Target, the ferritin-like metal-binding protein YciE from Dyadobacter: MNTDSSKSEFNLDYELSDHPDNFHHFLNGIQNAYWAENIQLKTFPRWALLAHSQELRKSVLDYILMTAGHVQHIENIFEILAQKTRGKIDTVLKDVMQKSEQNAENRVIMSTTADSVIIKGLCEIALYQIEIYEKLNAMAKAFNHQKISELIEKTLKEEHEFFRYFQKLRERITK

Starting design, a 65-residue minibinder: ERERRRRRRRRKITRRIEKLAEALIDLILTSPNPEDTRDAFDEFLEELEEVFDDLDFDDDFDLAA

Predicted starting complex, target first:
Amino acid sequence: MNTDSSKSEFNLDYELSDHPDNFHHFLNGIQNAYWAENIQLKTFPRWALLAHSQELRKSVLDYILMTAGHVQHIENIFEILAQKTRGKIDTVLKDVMQKSEQNAENRVIMSTTADSVIIKGLCEIALYQIEIYEKLNAMAKAFNHQKISELIEKTLKEEHEFFRYFQKLRERITK
Amino acid sequence: ERERRRRRRRRKITRRIEKLAEALIDLILTSPNPEDTRDAFDEFLEELEEVFDDLDFDDDFDLAA
Repeated sequence: MNTDSSKSEFNLDYELSDHPDNFHHFLNGIQNAYWAENIQLKTFPRWALLAHSQELRKSVLDYILMTAGHVQHIENIFEILAQKTRGKIDTVLKDVMQKSEQNAENRVIMSTTADSVIIKGLCEIALYQIEIYEKLNAMAKAFNHQKISELIEKTLKEEHEFFRYFQKLRERITK
Repeated sequence: ERERRRRRRRRKITRRIEKLAEALIDLILTSPNPEDTRDAFDEFLEELEEVFDDLDFDDDFDLAA
């Protein structure tokens, strides 16, 4: 299968799209989101270990469960598009996650709890994901593809719910 | 075919991560001492490294070190 030849694996639904140039842009965005969700699965177990508060630990684990669901949503999107499952690095998210993790590790090395750094990072990540999925949602609606739009909307709703939860948790932690 | 096998394997891996996270949540809810869960977190990290090594055999997945 030639991954550069996206048209050879597409069904008829996507040839009828009003926005053929936007399809390539959408696919790149989905690949970035796939990378982002998988790096979260790789990284957040360590953040749960670094957390001191039981509430924060559970919150990170709950976010891991959400993230696993998002990975499955995106894999379904690749299957619908008849595209190879592929991630492309998102350097903005990578930088946020790396800086947050380094700061949290430094707090633990200094025998100081890392919770405020961890929740700050979670808020930043959730907000970034909202912005990304809002863009993907707009593109999916332009394709008028019901199943893909439903998967992205569900993902976006979950990120909003966690962002609001993290903001409240952060207020409690940083008092 | 080959891509379908890769997708099934990835979903299986994600399911393992879900099961571990659920078990850790249950530990926190029933035994709220973080030290009781530390060994489980260490095992989870080791399994996760193996999981992502397996994903790296699937080309075009570029995880940062």

The site was a largely helical face of YciE. The binder's first helix ran from the target's polar E75, E79, K84 and T85 across its hydrophobic A68, L65 and L61. The second helix covered target P45, A48 and L49, and a tail reached toward target W35. All structures and binding effects here were computed, and none was measured. Each round made swaps in the template, the best design up to that point, and was compared with it.

Round 1 tried E3G in the first helix and gave a predicted loss. The glutamate had rested against target K84 and hydrogen-bonded to T85, while glycine made no steady contact. Losing that polar hold, and perhaps some helical stability, probably explained it.

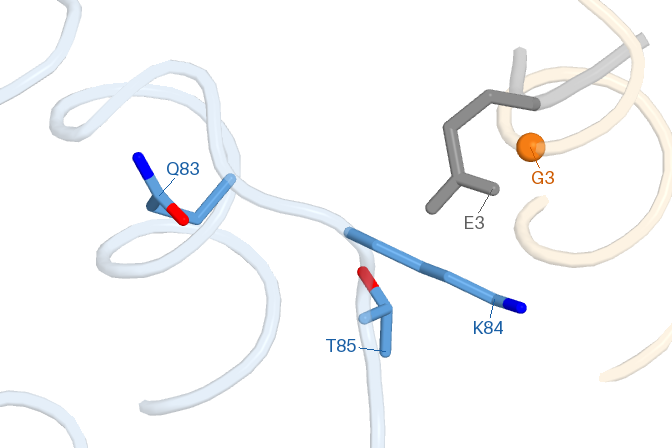
E3G beside target Q83, K84 and T85, with the old side chain in gray, the new residue in orange and the target's residues in blue. These views use one predicted model apiece and draw its polar contacts as dashes; the text follows the consensus of the predictions, so the two can differ.

Round 2 paired E3V with I25A, for a large predicted loss. No reliable bound arrangement emerged, so new contacts could not be read. Valine lacked the glutamate's hydrogen-bonding side chain, and alanine was much smaller than I25, which had spanned target K58, L61, D62 and L65. Either swap could have been responsible.

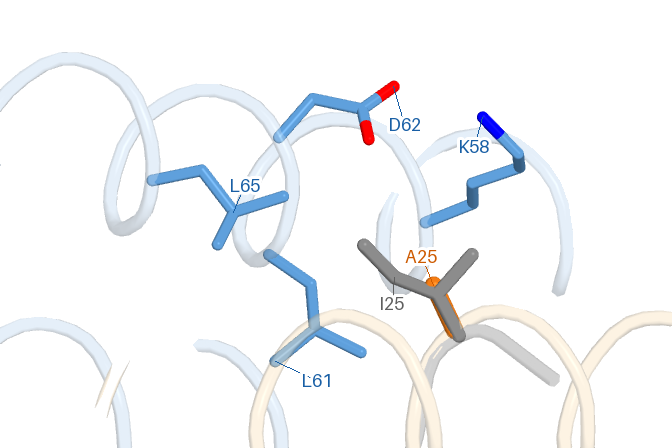
I25A with target K58, L61, D62 and L65.

In round 3, P34V at the start of the second helix left predicted binding about the same. Valine touched target Q54 as proline had, suggesting that either small nonpolar residue would serve.

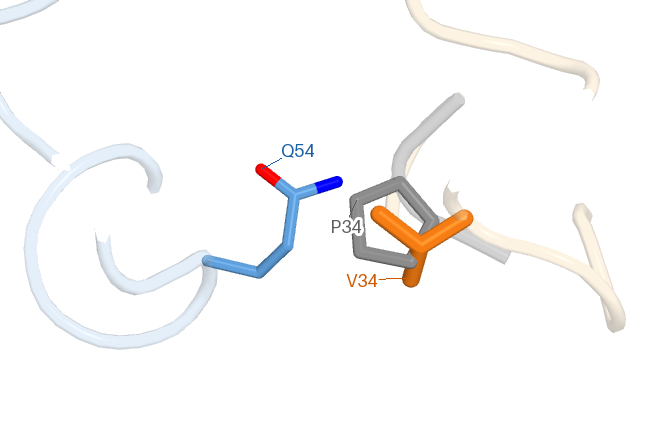
P34V near target Q54, with the old binder laid onto the new pose.

Round 4 combined two loop swaps, P32I and D60N, and was predicted to destabilize the complex greatly. The backbone hydrogen bond from binder position 32 to target Q54 disappeared, while N60 settled against target I89. Proline may have shaped the turn between the helices, but the pairing left the cause open.

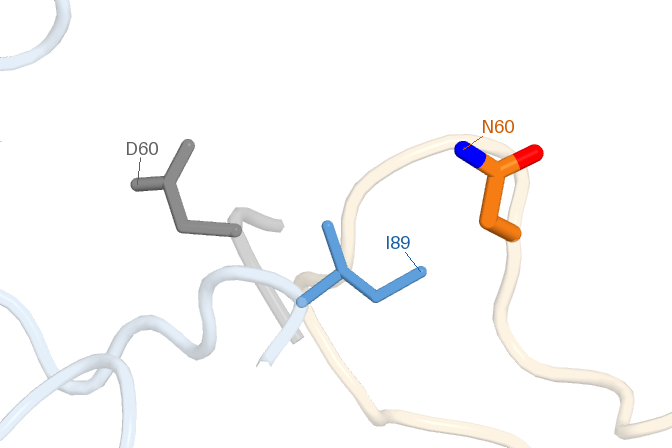
D60N near target I89, with the old binder laid onto the new pose.

E3P, in round 5, brought a large predicted loss. Like glycine, proline gave up the contacts with target K84 and T85, and new contacts elsewhere did not compensate. Its rigid ring may also have disturbed the start of the helix.

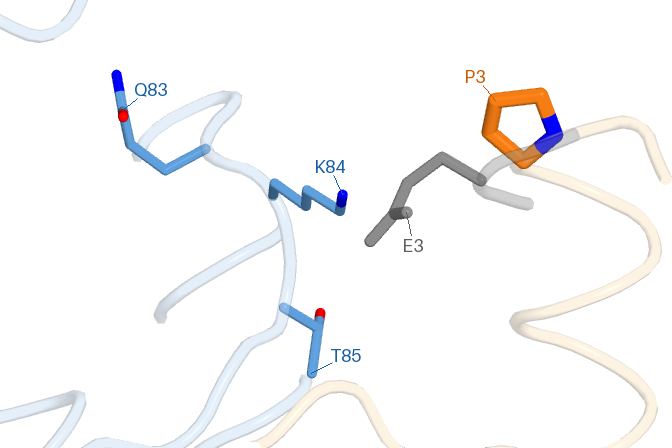
E3P beside target Q83, K84 and T85.

Round 6 made I28L, near the end of the first helix, with no real predicted change. Leucine stayed against target R57 and K58, reached L61, and met Q54 through a backbone hydrogen bond. Either isomer seemed able to cover the nonpolar stems of those basic side chains.

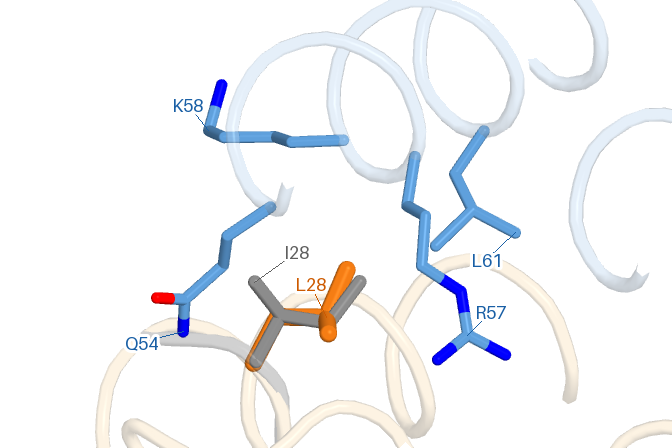
I28L with target Q54, R57, K58 and L61.

R11T in round 7 was also predicted to be neutral. The first-helix arginine had formed salt bridges with target E75 and E79 and a hydrogen bond to N76, whereas threonine only grazed E75. Those bonds apparently added little, perhaps because water competes well for exposed charges.

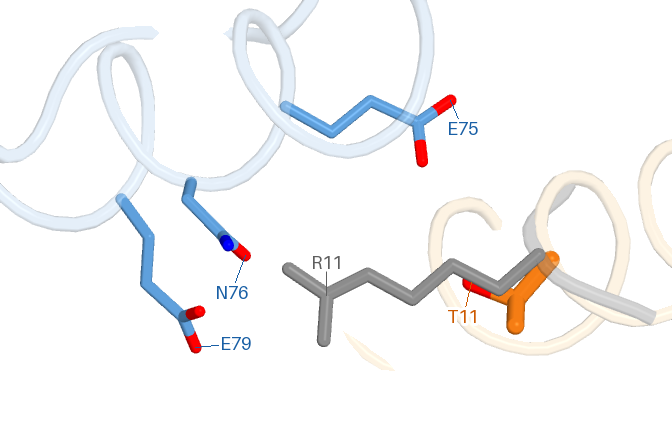
R11T facing target E75, N76 and E79.

Round 8 put E18L and L20K into the first helix, and the result was a predicted loss. L18 lay against target L65 and A68 just as glutamate had, and position 20 had no steady target contact in either form. Nearby, binder T14 left target A68 for Q72, and binder I25 lost target K58. The helix may have shifted, though neither swap could be singled out.

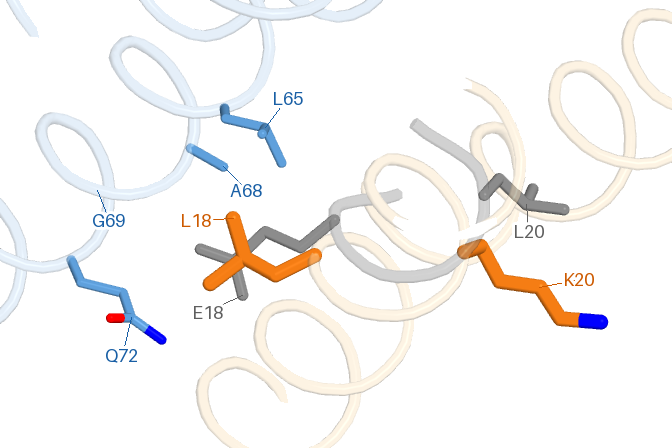
E18L and L20K with target L65, A68, G69 and Q72.

In round 9, E22D was predicted to destabilize the complex strongly. This first-helix glutamate had leaned on target L65, which aspartate, one methylene shorter, scarcely reached. With charge unchanged, the likely causes were reach and aspartate's weaker preference for helices.

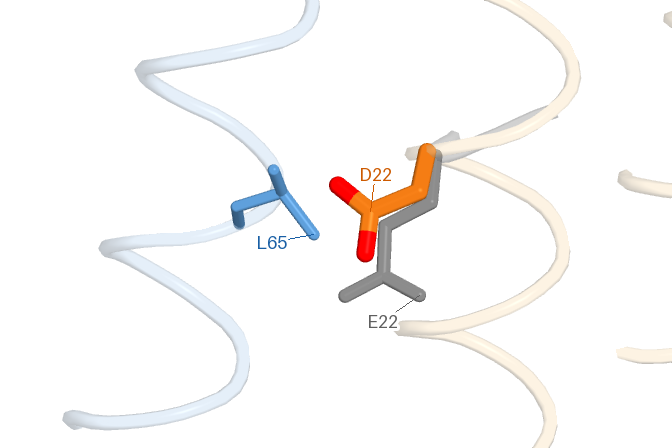
E22D beside target L65.

Round 10 tested A64V in the tail, and the prediction held level. Alanine had only brushed target K94 and valine found no steady partner, so the added bulk seemed to go unused.

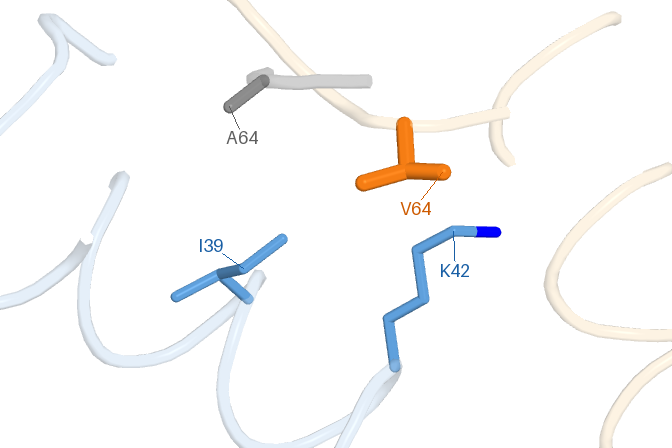
A64V with target I39 and K42, with the old binder laid onto the new pose.

With I25P, round 11 produced a large predicted loss. As with the alanine-containing variant, no dependable pose was found. Proline removed the isoleucine's broad contact around target L61 and L65, and in mid-helix it would also be expected to break the backbone's hydrogen bonding.

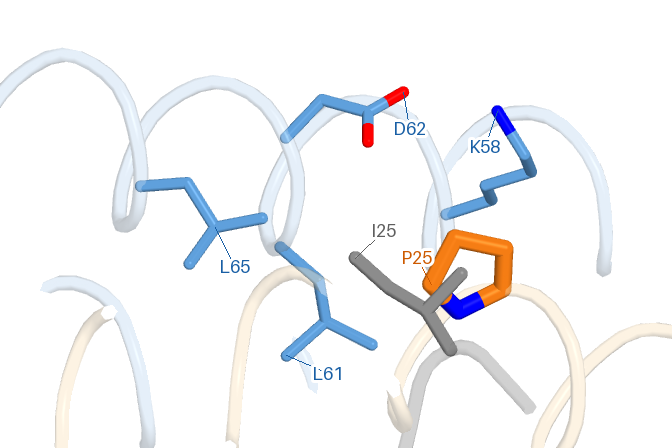
I25P with target K58, L61, D62 and L65, with the variant laid onto the earlier design's pose.

Round 12 joined T14V in the first helix to L48I in the second, for a predicted gain. Valine kept the contact with target A68 while replacing a hydroxyl with a methyl, a plausible fit for that nonpolar spot. Isoleucine held target P45 and added K42. Binder E18 also gained a hydrogen bond to target Q72, and binder F44 reached target L61 and I64. The credit could not be divided, and both swaps entered the template.

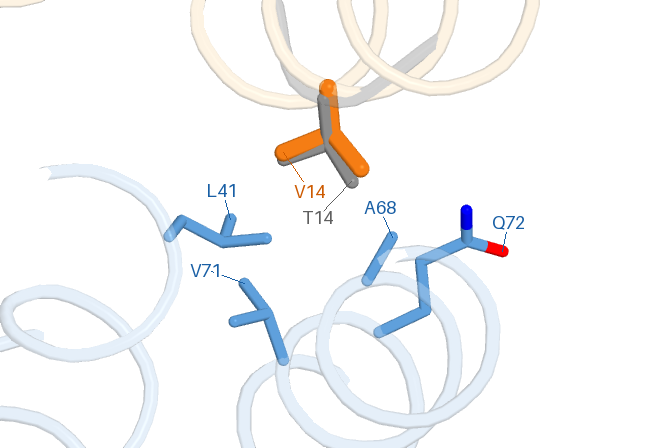
T14V with target L41, A68, V71 and Q72.

Round 13, I48M with D60G, was predicted to destabilize the complex. Methionine retained target P45 but lost K42, and the bond from binder E18 to target Q72 went too. G60 made a backbone hydrogen bond to target W35, where aspartate had only skimmed the target's loop. A poorer fit at binder position 48 or a more flexible tail could each have explained the result.

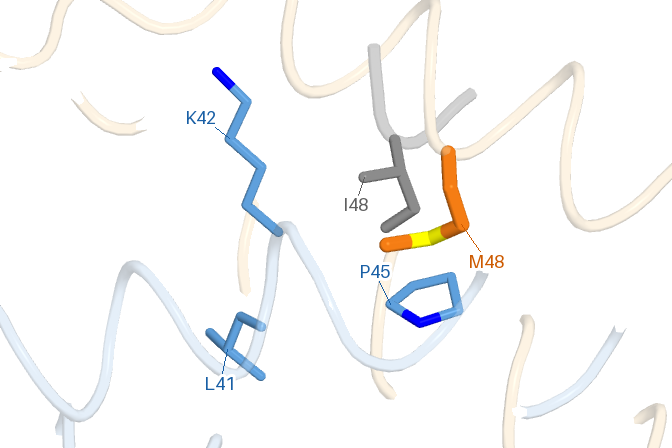
I48M with target L41, K42 and P45.

F41L, in the second helix, gave a predicted gain in round 14 and was carried forward. Leucine kept the ring's contacts with target A48, L49 and R57 but not L61, which binder F44 already covered. Binder T37 gained a hydrogen bond to target Q54. The smaller side chain may have let the helix seat more closely.

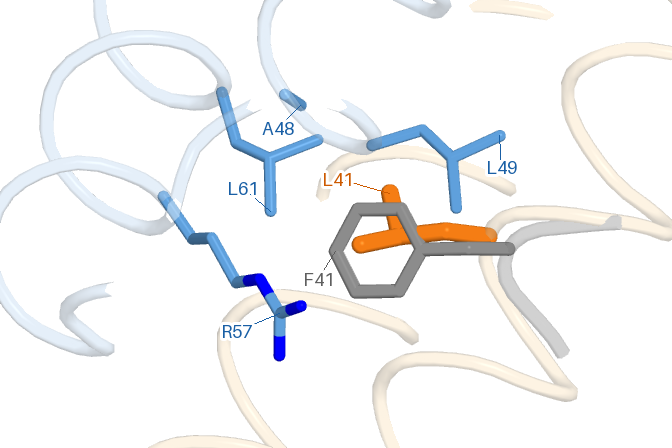
Binder F41L with target A48, L49, R57 and L61.

Round 15 tried L63Y in the tail, with essentially no predicted effect. In the template, leucine lay against target I39, K94, M97 and Q98, with a backbone hydrogen bond to Q98. Tyrosine left that patch and only grazed target W35 and I89. Binder D60 and F61 picked up contacts with target G87 and Y34, respectively, which may have offset the departure.

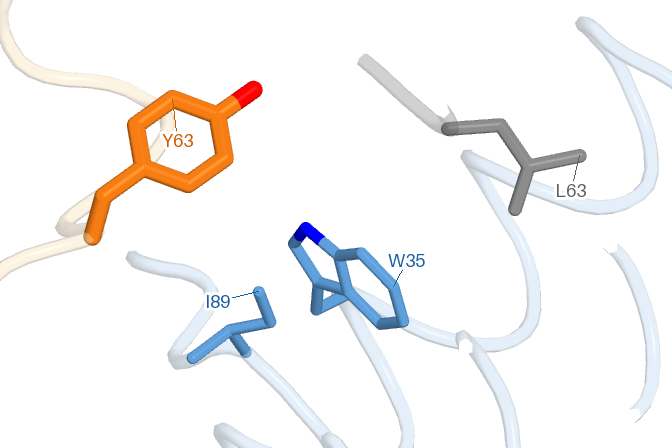
L63Y with target W35 and I89, with the old binder laid onto the new pose.

In round 16, A65L at the binder's C-terminus was predicted to stabilize the complex and joined the template. Alanine had made no steady contact, but leucine nestled among target I39, T43, K94, M97 and Q98. Binder F61 gained target Y34 and G87, and the backbone of binder D62 hydrogen-bonded to target W35. Burying the terminal side chain probably helped anchor the whole tail.

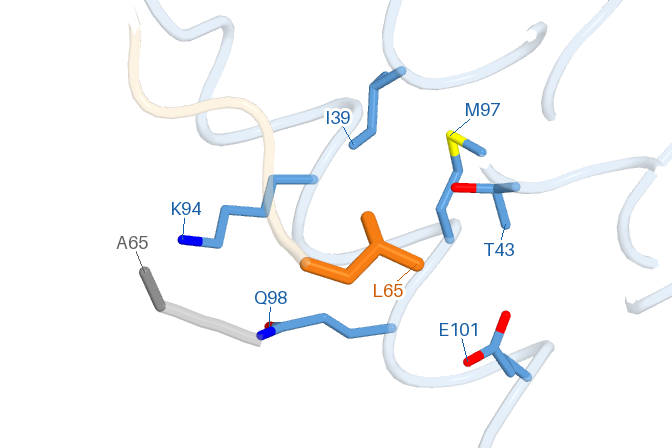
Binder A65L with target I39, T43, K94, M97, Q98 and E101, with the old binder laid onto the new pose.

Round 17 made I17S in the first helix, a predicted loss. Serine still touched target L41, but a small polar group probably covered that leucine less well. The salt bridge between binder R10 and target E75 also disappeared.

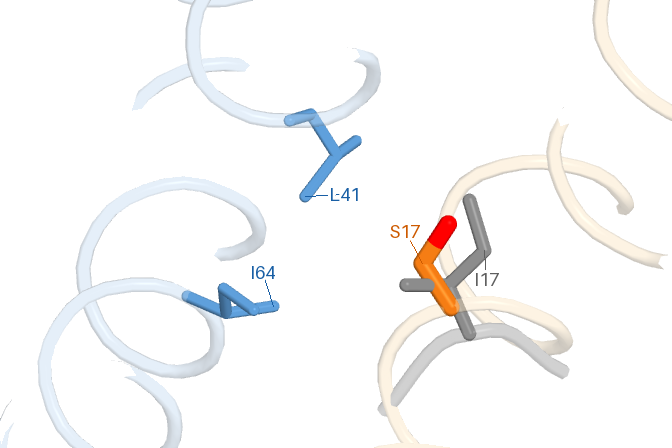
I17S with target L41 and I64.

Round 18 combined R7S with F52L and was predicted to destabilize the complex severely. In the first helix, R7 had lain against target E79 and hydrogen-bonded to the Q83 backbone, and serine did neither. In the second, leucine kept target K42 but lost L41, which phenylalanine had covered. Both swaps shortened the binder's reach, and their shares were not separated.

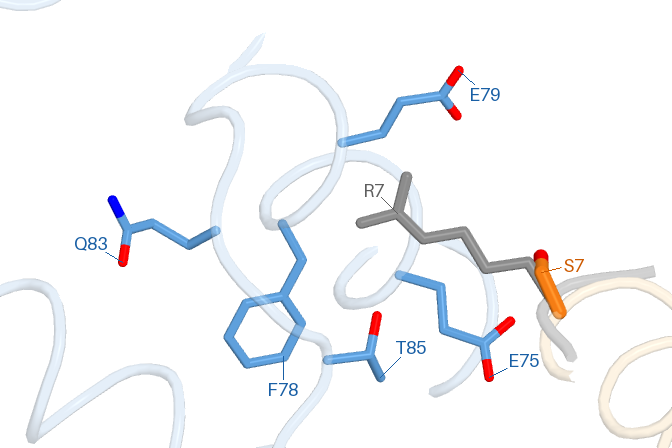
R7S with target E75, F78, E79, Q83 and T85.

The best design came from round 16 and carried T14V, F41L, L48I and A65L. It showed a large predicted gain over the start, with a confidently modelled interface.

Its sequence: ERERRRRRRRRKIVRRIEKLAEALIDLILTSPNPEDTRDALDEFLEEIEEVFDDLDFDDDFDLAL

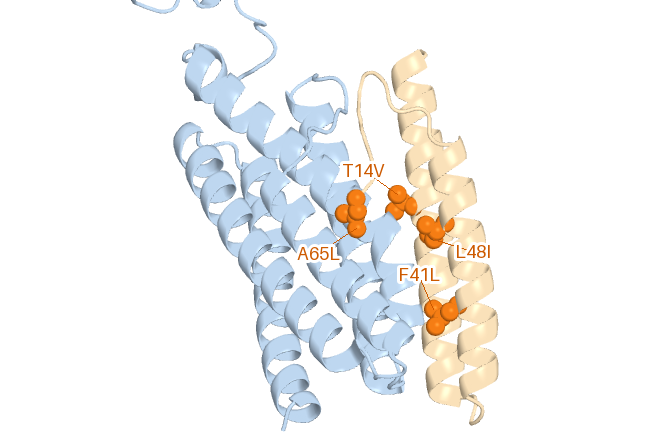
The whole final complex, with the target in pale blue, the binder in pale orange and side chains that differ from the start as orange spheres.

For this target, the predictions favored well-fitted hydrophobic side chains along both helices. In the first, that meant binder I25 over target L61 and L65, I17 on target L41 and, with less certainty, V14 on target A68. In the second, binder L41 was preferred to phenylalanine beside target A48 and L49. Binder I48 and F52 covered the region around target K42, though both were tested only in paired swaps. The tail benefited from a terminal leucine in the patch around target I39 and M97.

Among the binder's polar residues, the predictions favored E3 near target T85, the full length of E22 against target L65 and, tentatively, R7 reaching target Q83. The salt bridges of binder R11 were dispensable, and binder positions 28, 34, 63 and 64 tolerated the swaps tried. The changes to avoid were proline in the first helix, glycine at binder position 3, and shorter side chains at positions 17 and 22, and probably 25.